Nanobody changes at the surface of a bacterial toxin

The binder, a nanobody, covers a patch of helix, strand and loop on a bacterial toxin, where nonpolar and charged side chains lie close together. All structures and binding effects here are computed and would need experiments to confirm them.

Target sequence: MAKFVLSPQAQKSLTQIQRYTFENYGKQQTSLYLNGLRKRMQQLAKSPLDGKPRSEIKTGYYSYYERRHTIYYRIRDTHIDIIDILHQSMEPDRHL

Starting binder: QVQLVESGGALVQPGGSLRLSCAASGFTHKILIVRWYRQAPGKEREWVAGILSGNGSTSYEDSVKGRFTISRDDARNTVYLQMNSLKPEDTAVYYCAALARDPDDPDDDKEYWGQGTQVTVSS

Predicted starting complex, target first:
Amino acid sequence: MAKFVLSPQAQKSLTQIQRYTFENYGKQQTSLYLNGLRKRMQQLAKSPLDGKPRSEIKTGYYSYYERRHTIYYRIRDTHIDIIDILHQSMEPDRHL
Amino acid sequence: QVQLVESGGALVQPGGSLRLSCAASGFTHKILIVRWYRQAPGKEREWVAGILSGNGSTSYEDSVKGRFTISRDDARNTVYLQMNSLKPEDTAVYYCAALARDPDDPDDDKEYWGQGTQVTVSS
């Protein structure tokens, strides 16, 4: 059963987060942080209504704040689509 | 012709119970989520509860947890909101909303709203 599906942009964002975290905090912190994000996305796939509706961005969009990033997703029949993962300082309407 | 029709709103005394219904018809694409909202006079519309069509997962606004229960009957295309231990603060027009795939663009979602049903809790 597919739990969540990363968009191409979400994959790029995760790569950028991995690079930034590794360069600034090292390998262990990178592993812990990225594993935390992945675990959150798995949990949201099981309980998608835990996120906040973000219809002001686009109908059907949801968000969930995790540490320093916000996970943006939408709900499908059997999985969630991860639209993007944005740093807390980024405005979603400029980047989604 | 897509329709959502709420029913079951009434005048009740504090501590009473009501069951609201949201009947869906005319949908050509699968409904993904049904949510209940409410709007009290002079206030903004607020989310109350939601239910996923896929796995039946539910979520509730904090002030109604333990008192309200959302459920569904797929055979009747109907979602219910059971409201127990009603308080005057629950007085509002209650709306159901359905999120479904846009029939004209399956990559997009569309939100549909009912016309609302009045719930009044007064001694």
């Amino acid at each position: 059963m597919a739990k969540f599906v990363l968009s191409p942009q979400a994959q790029k964002s995760l790569t950028q987060i991995q690079r930034y975290t590794f360069e600034n905090y090292g390998k262990q912190q990178t592993s812990l942080y990225l594993n935390g994000l992945r675990k959150r996305m798995q949990q949201l796939a099981k309980s998608p209504l835990d996120g906040k509706p973000r219809s002001e961005i686009k109908t059907g969009y949801y968000s969930y704040y995790e540490r320093r990033h916000t996970i943006y997703y939408r709900i499908r029949d059997t999985h969630i689509d991860i639209i993007d993962i944005l740093h807390q300082s980024m405005e979603p309407d400029r980047h989604l | 012709q897509v329709q959502l029709v709420e029913s079951g709103g009434a005048l009740v005394q504090p501590g009473g119970s009501l069951r609201l219904s949201c009947a869906a018809s005319g949908f050509t694409h699968k409904i993904l989520i049904v949510r209940w909202y409410r709007q009290a006079p002079g206030k903004e519309r607020e989310w109350v509860a939601g239910i996923l069509s896929g796995n039946g997962s539910t979520s509730y606004e904090d002030s109604v947890k333990g008192r309200f229960t959302i459920s569904r009957d797929d055979a009747r295309n109907t979602v219910y909101l059971q409201m127990n231990s009603l308080k005057p603060e629950d007085t509002a027009v209650y709306y159901c909303a359905a999120l479904a795939r846009d029939p004209d663009d399956p990559d997009d979602d569309k939100e549909y709203w009912g016309q609302g049903t009045q719930v009044t809790v007064s001694s």

Numbering is sequential along each chain, not by an antibody scheme. Each round changes the parent sequence, meaning the best binder so far.

Round 1. Is p.Leu32Ile + p.Gly54Ser worth synthesizing for tighter binding?

Prediction: Probably not; binding looks unchanged. In CDR1, binder Leu32 rests against target Arg76 and Asp77, whereas isoleucine meets target Ile75. CDR2 position 54 only grazes target Asp77 either way. Binder Leu52 and Asn55 lose contacts with target Ile75 and Lys46, respectively, at no evident net cost.

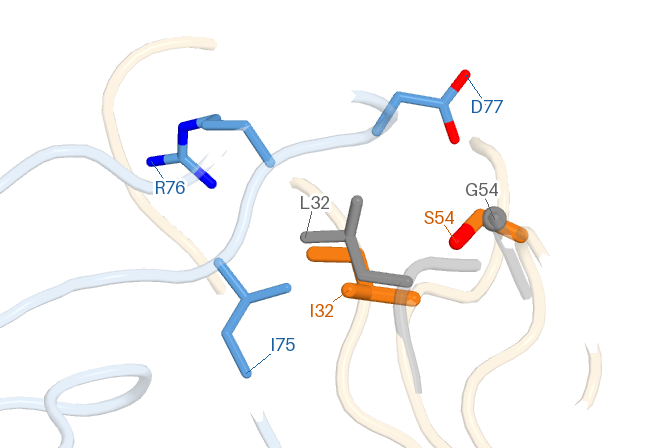
p.Leu32Ile + p.Gly54Ser near target Ile75, Arg76 and Asp77, with old side chains gray, new ones orange and target residues blue. Dashes in these pictures mark polar contacts in a single prediction; the discussion ignores those that don't recur across predictions.

Round 2. Does p.Ile33Glu + p.Gly50Lys gain or lose affinity?

Prediction: It loses a great deal. In the parent sequence, CDR1 Ile33 sits against target Leu49, Tyr62 and Ile75, and CDR2 Gly50 skims target Leu49. The variant cannot be placed reliably. Charges probably suit this nonpolar patch poorly, though neither change is tested alone.

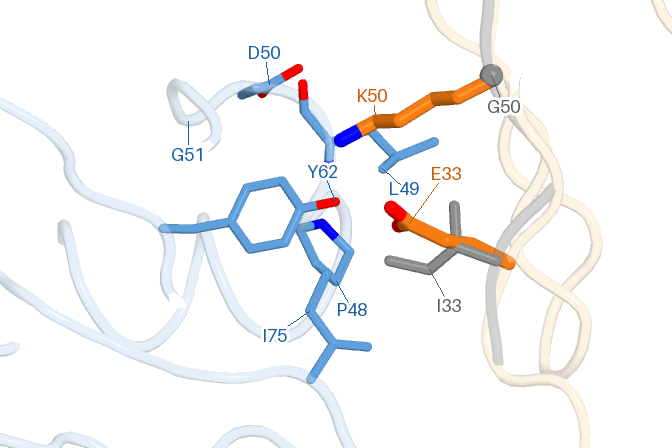
p.Ile33Glu + p.Gly50Lys laid onto the earlier pose, near target Leu49, Tyr62 and Ile75.

Round 3. Is p.Thr58Ile favourable or unfavourable for binding?

Prediction: Neither; it looks neutral. Both side chains at this CDR2 position merely brush target Leu49, so the added nonpolar surface probably goes unused.

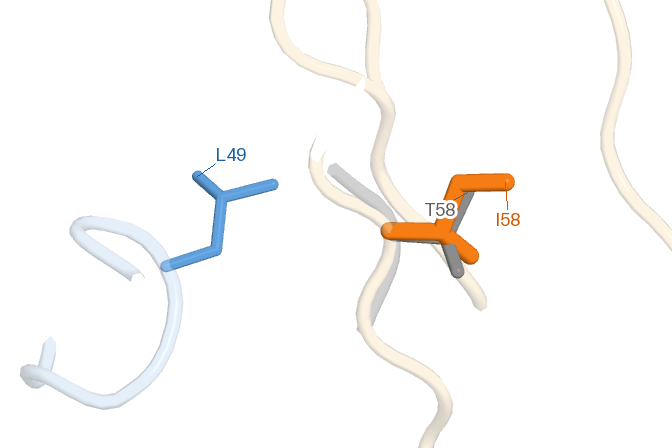
p.Thr58Ile beside target Leu49.

Round 4. Is p.Arg101Ser worth making if the goal is tighter binding?

Prediction: Yes, likely worth it. CDR3 Arg101 holds a positive charge near target Arg76; serine makes only slight contact and presumably relieves the repulsion. Salt bridges also appear from binder Lys30 to target Asp77 and from binder Asp109 to target Arg74. Ser101 enters the parent sequence.

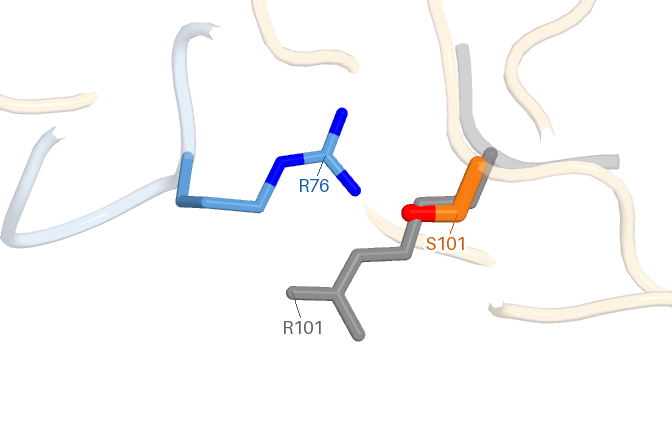
p.Arg101Ser beside target Arg76.

Round 5. Does p.Asp108Arg raise or lower affinity?

Prediction: Neither; affinity stays about the same. CDR3 Asp108 forms a salt bridge with target Lys58, which arginine trades for a glancing contact with target Arg74. That bridge appears dispensable, but the parent sequence keeps Asp108.

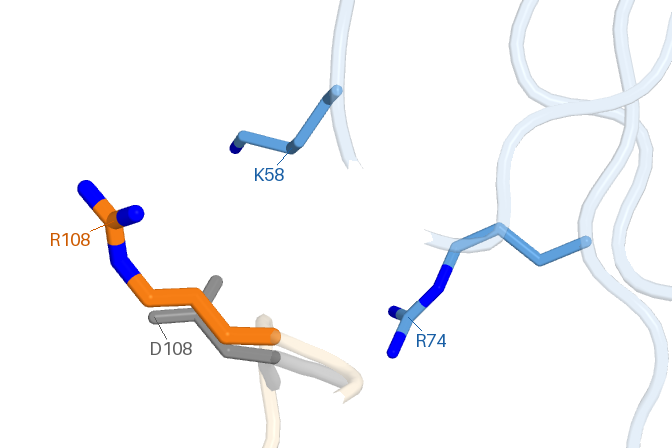
p.Asp108Arg near target Lys58 and Arg74.

Round 6. Does p.Lys110Tyr help or hinder binding?

Prediction: Neither; it looks neutral. CDR3 position 110 hardly reaches target Thr59 with either residue. Nearby, binder Asp107 switches its backbone hydrogen bond from target Arg74 to Lys58, while binder Pro106 gains one to Arg74, perhaps compensating.

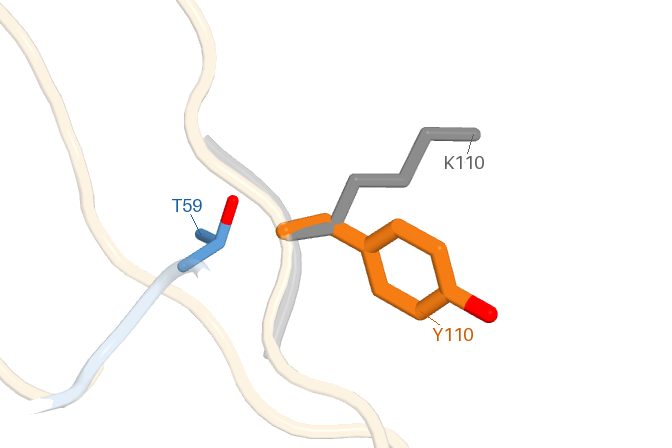
p.Lys110Tyr beside target Thr59.

Round 7. Does p.Asp109Tyr + p.Glu111Asp merit synthesis?

Prediction: No, it probably binds worse. CDR3 Asp109 lies against target Thr59 and Gly60 and forms salt bridges with target Arg74 and Arg76. Tyrosine keeps the packing, leans on Arg74 and hydrogen-bonds to the target Ile75 backbone, but loses both bridges. Binder position 111 stays marginal to Thr59.

Binder Asp107 gains a bridge to target Arg76, while binder Leu32 leaves that residue and binder Arg35 loses its hydrogen bond to target Tyr62. The missing charge at 109 is a plausible cause, though not isolated here.

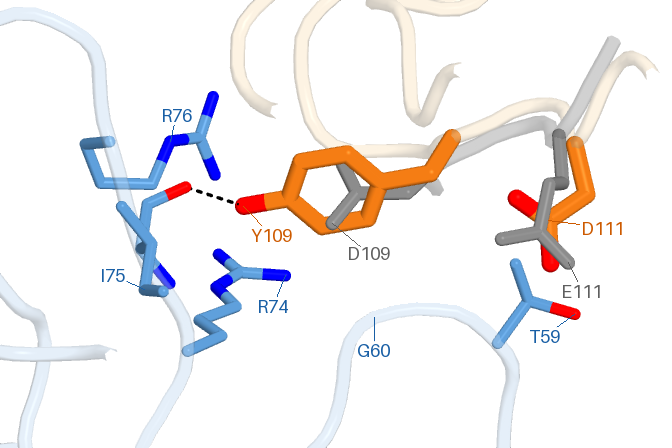
p.Asp109Tyr + p.Glu111Asp near target Thr59, Arg74, Ile75 and Arg76.

Round 8. Does p.Asp108Glu + p.Lys110Val gain or lose affinity?

Prediction: Neither; affinity looks unchanged. In CDR3, glutamate preserves the negative charge and the salt bridge to target Lys58, while valine, like lysine, only skims target Thr59.

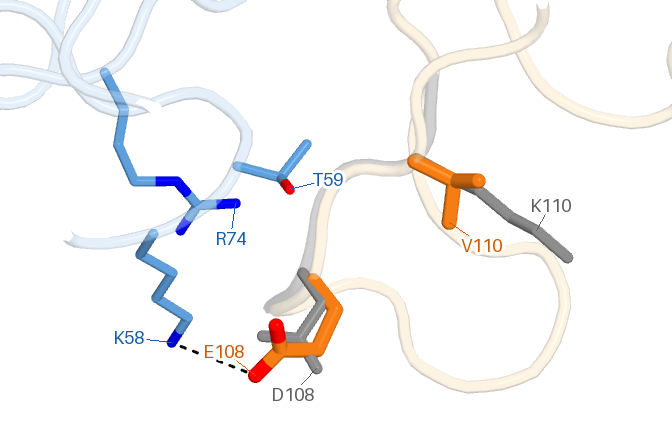
p.Asp108Glu + p.Lys110Val near target Lys58, Thr59 and Arg74.

Round 9. Is p.Asp109Tyr + p.Glu111Leu favourable or unfavourable?

Prediction: Strongly unfavourable. No dependable bound arrangement emerges, so the new contacts are unknown. Binder Asp109 pairs with target Arg74 and Arg76 in the parent sequence, whereas binder Glu111 just grazes target Thr59. Compared with round 7, removing a second negative charge from CDR3 may deepen the loss.

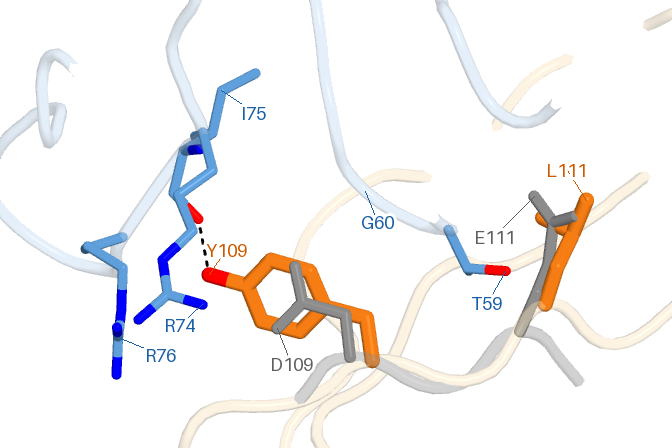
p.Asp109Tyr + p.Glu111Leu with target Thr59, Arg74 and Arg76.

Round 10. Is p.Asp109Ser worth synthesizing for tighter binding?

Prediction: No, it probably binds far worse. Serine still meets target Thr59 and hydrogen-bonds to target Arg76, but gives up both salt bridges and the packing against target Gly60. This lone change suggests that a small polar group cannot replace a negative charge beside the two arginines.

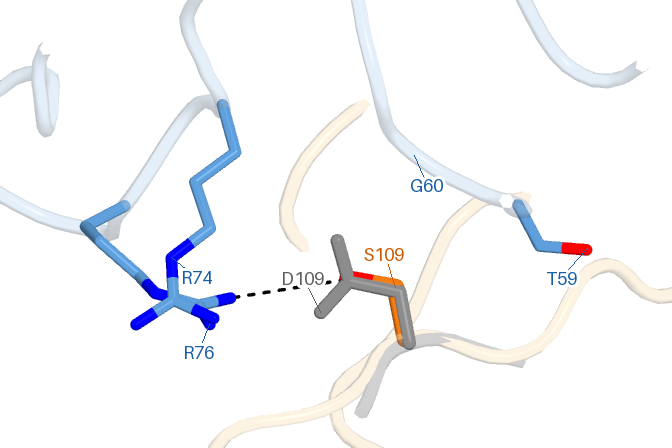
p.Asp109Ser near target Thr59, Gly60, Arg74 and Arg76.

Round 11. Does p.Leu52Tyr raise or lower affinity?

Prediction: It raises affinity. CDR2 Leu52 nestles against target Pro48, Leu49 and Ile75. Tyrosine retains the Pro48 and Ile75 contacts and adds hydrogen bonds to the backbone of target Arg76 and Asp77. Its ring probably suits the nonpolar patch while its hydroxyl reaches the polar edge. Tyr52 is carried forward.

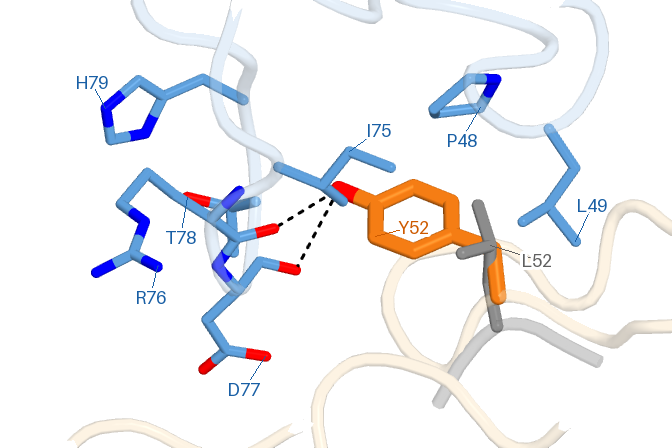
p.Leu52Tyr near target Pro48, Leu49, Ile75, Arg76 and Asp77.

Round 12. Does p.Ser101Gln help or hinder binding?

Prediction: Neither; it looks neutral. Binder Ser101 brushes target Arg76, and glutamine makes no lasting target contact. Their similar showing suggests that the gain in round 4 comes from removing arginine. Ser101 stays.

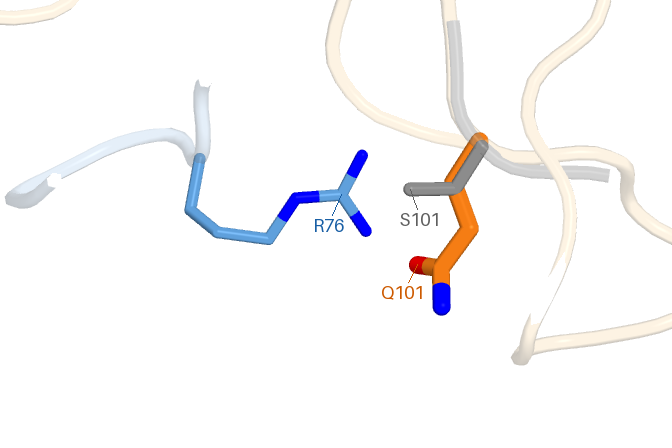
p.Ser101Gln beside target Arg76.

Round 13. Does p.Leu99His merit synthesis?

Prediction: No, it probably binds worse. CDR3 Leu99 presses against target Gly60, whereas histidine only grazes target Ser55, Gly60 and Tyr62. Binder Tyr52 gains contact with target Leu49, apparently too little to offset losing leucine's nonpolar fit.

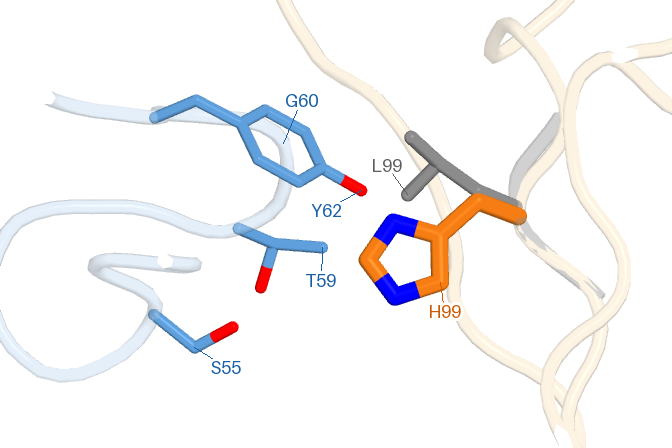
p.Leu99His near target Ser55, Gly60 and Tyr62.

Round 14. Does p.His29Ser + p.Ile33Val gain or lose affinity?

Prediction: It gains affinity. In CDR1, neither residue at position 29 holds a steady contact with the target. At binder position 33, the smaller valine keeps isoleucine's contacts with target Leu49 and Ile75 but drops Tyr62. The contacts do not explain the gain, and neither change can be credited alone. Both join the parent sequence.

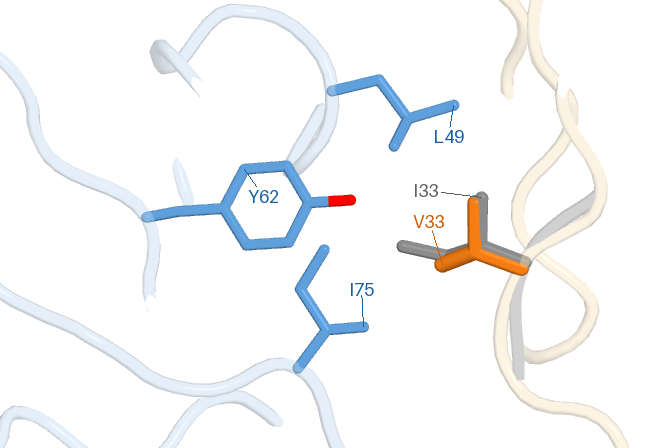
p.Ile33Val near target Leu49, Tyr62 and Ile75.

Round 15. Is p.Leu32Glu favourable or unfavourable?

Prediction: Strongly unfavourable. Glutamate forms a salt bridge with target Arg76 but sacrifices leucine's packing against target Arg76 and Asp77. Since isoleucine is tolerated in round 1, this CDR1 position may need nonpolar bulk, and Asp77 may repel another acid.

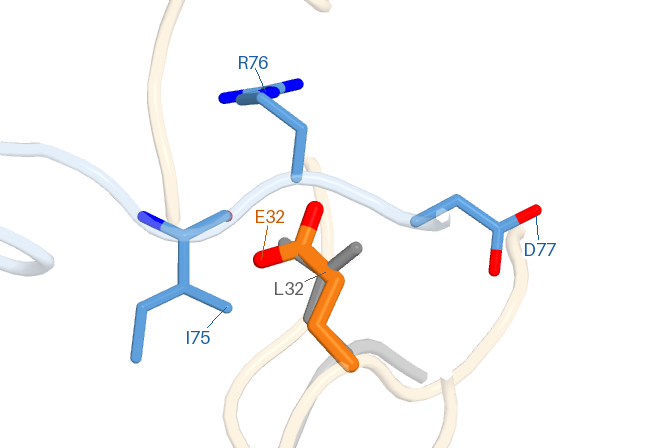
p.Leu32Glu near target Ile75, Arg76 and Asp77.

Round 16. Is p.Asp107Asn + p.Asp109Tyr worth making for tighter binding?

Prediction: No, it probably binds worse. In CDR3, Asn107 keeps aspartate's backbone hydrogen bond to target Arg74 and adds a hydrogen bond to target Arg76. Binder Tyr109 lies against target Thr59, Gly60, Arg74 and Ile75, bonding to the Ile75 backbone. Binder Pro106 gains a backbone hydrogen bond to target Arg76, while binder Leu32 loses its packing there. The additions seem unable to replace the salt bridges of binder Asp109.

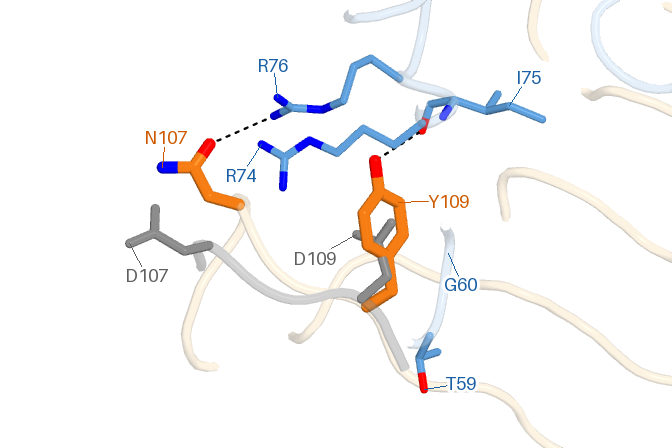
p.Asp107Asn + p.Asp109Tyr near target Thr59, Gly60, Arg74, Ile75 and Arg76.

The best design carries p.His29Ser + p.Ile33Val + p.Leu52Tyr + p.Arg101Ser and is predicted to bind far better than the starting binder.

Final sequence: QVQLVESGGALVQPGGSLRLSCAASGFTSKILVVRWYRQAPGKEREWVAGIYSGNGSTSYEDSVKGRFTISRDDARNTVYLQMNSLKPEDTAVYYCAALASDPDDPDDDKEYWGQGTQVTVSS

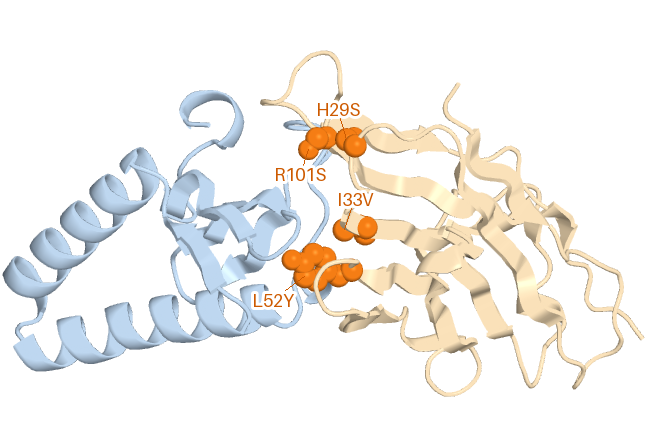
The final complex, with the target pale blue, the binder pale orange and side chains that differ from the start as orange spheres.

Against this target, the predictions favor aspartate at binder position 109, paired with target Arg74 and Arg76, and an uncharged residue at binder position 101. They favor binder Tyr52, which combines nonpolar packing with hydrogen bonds to the target backbone. They also favor aliphatic side chains at binder positions 32, 33 and 99, facing target Arg76 and Asp77, Leu49 and Ile75, and Gly60, respectively. Binder positions 58, 108 and 110 tolerate the substitutions tried. The binder changes to avoid are removing the charge at 109, restoring arginine at 101, placing glutamate at 32 or histidine at 99, and putting charges at 33 and 50 together.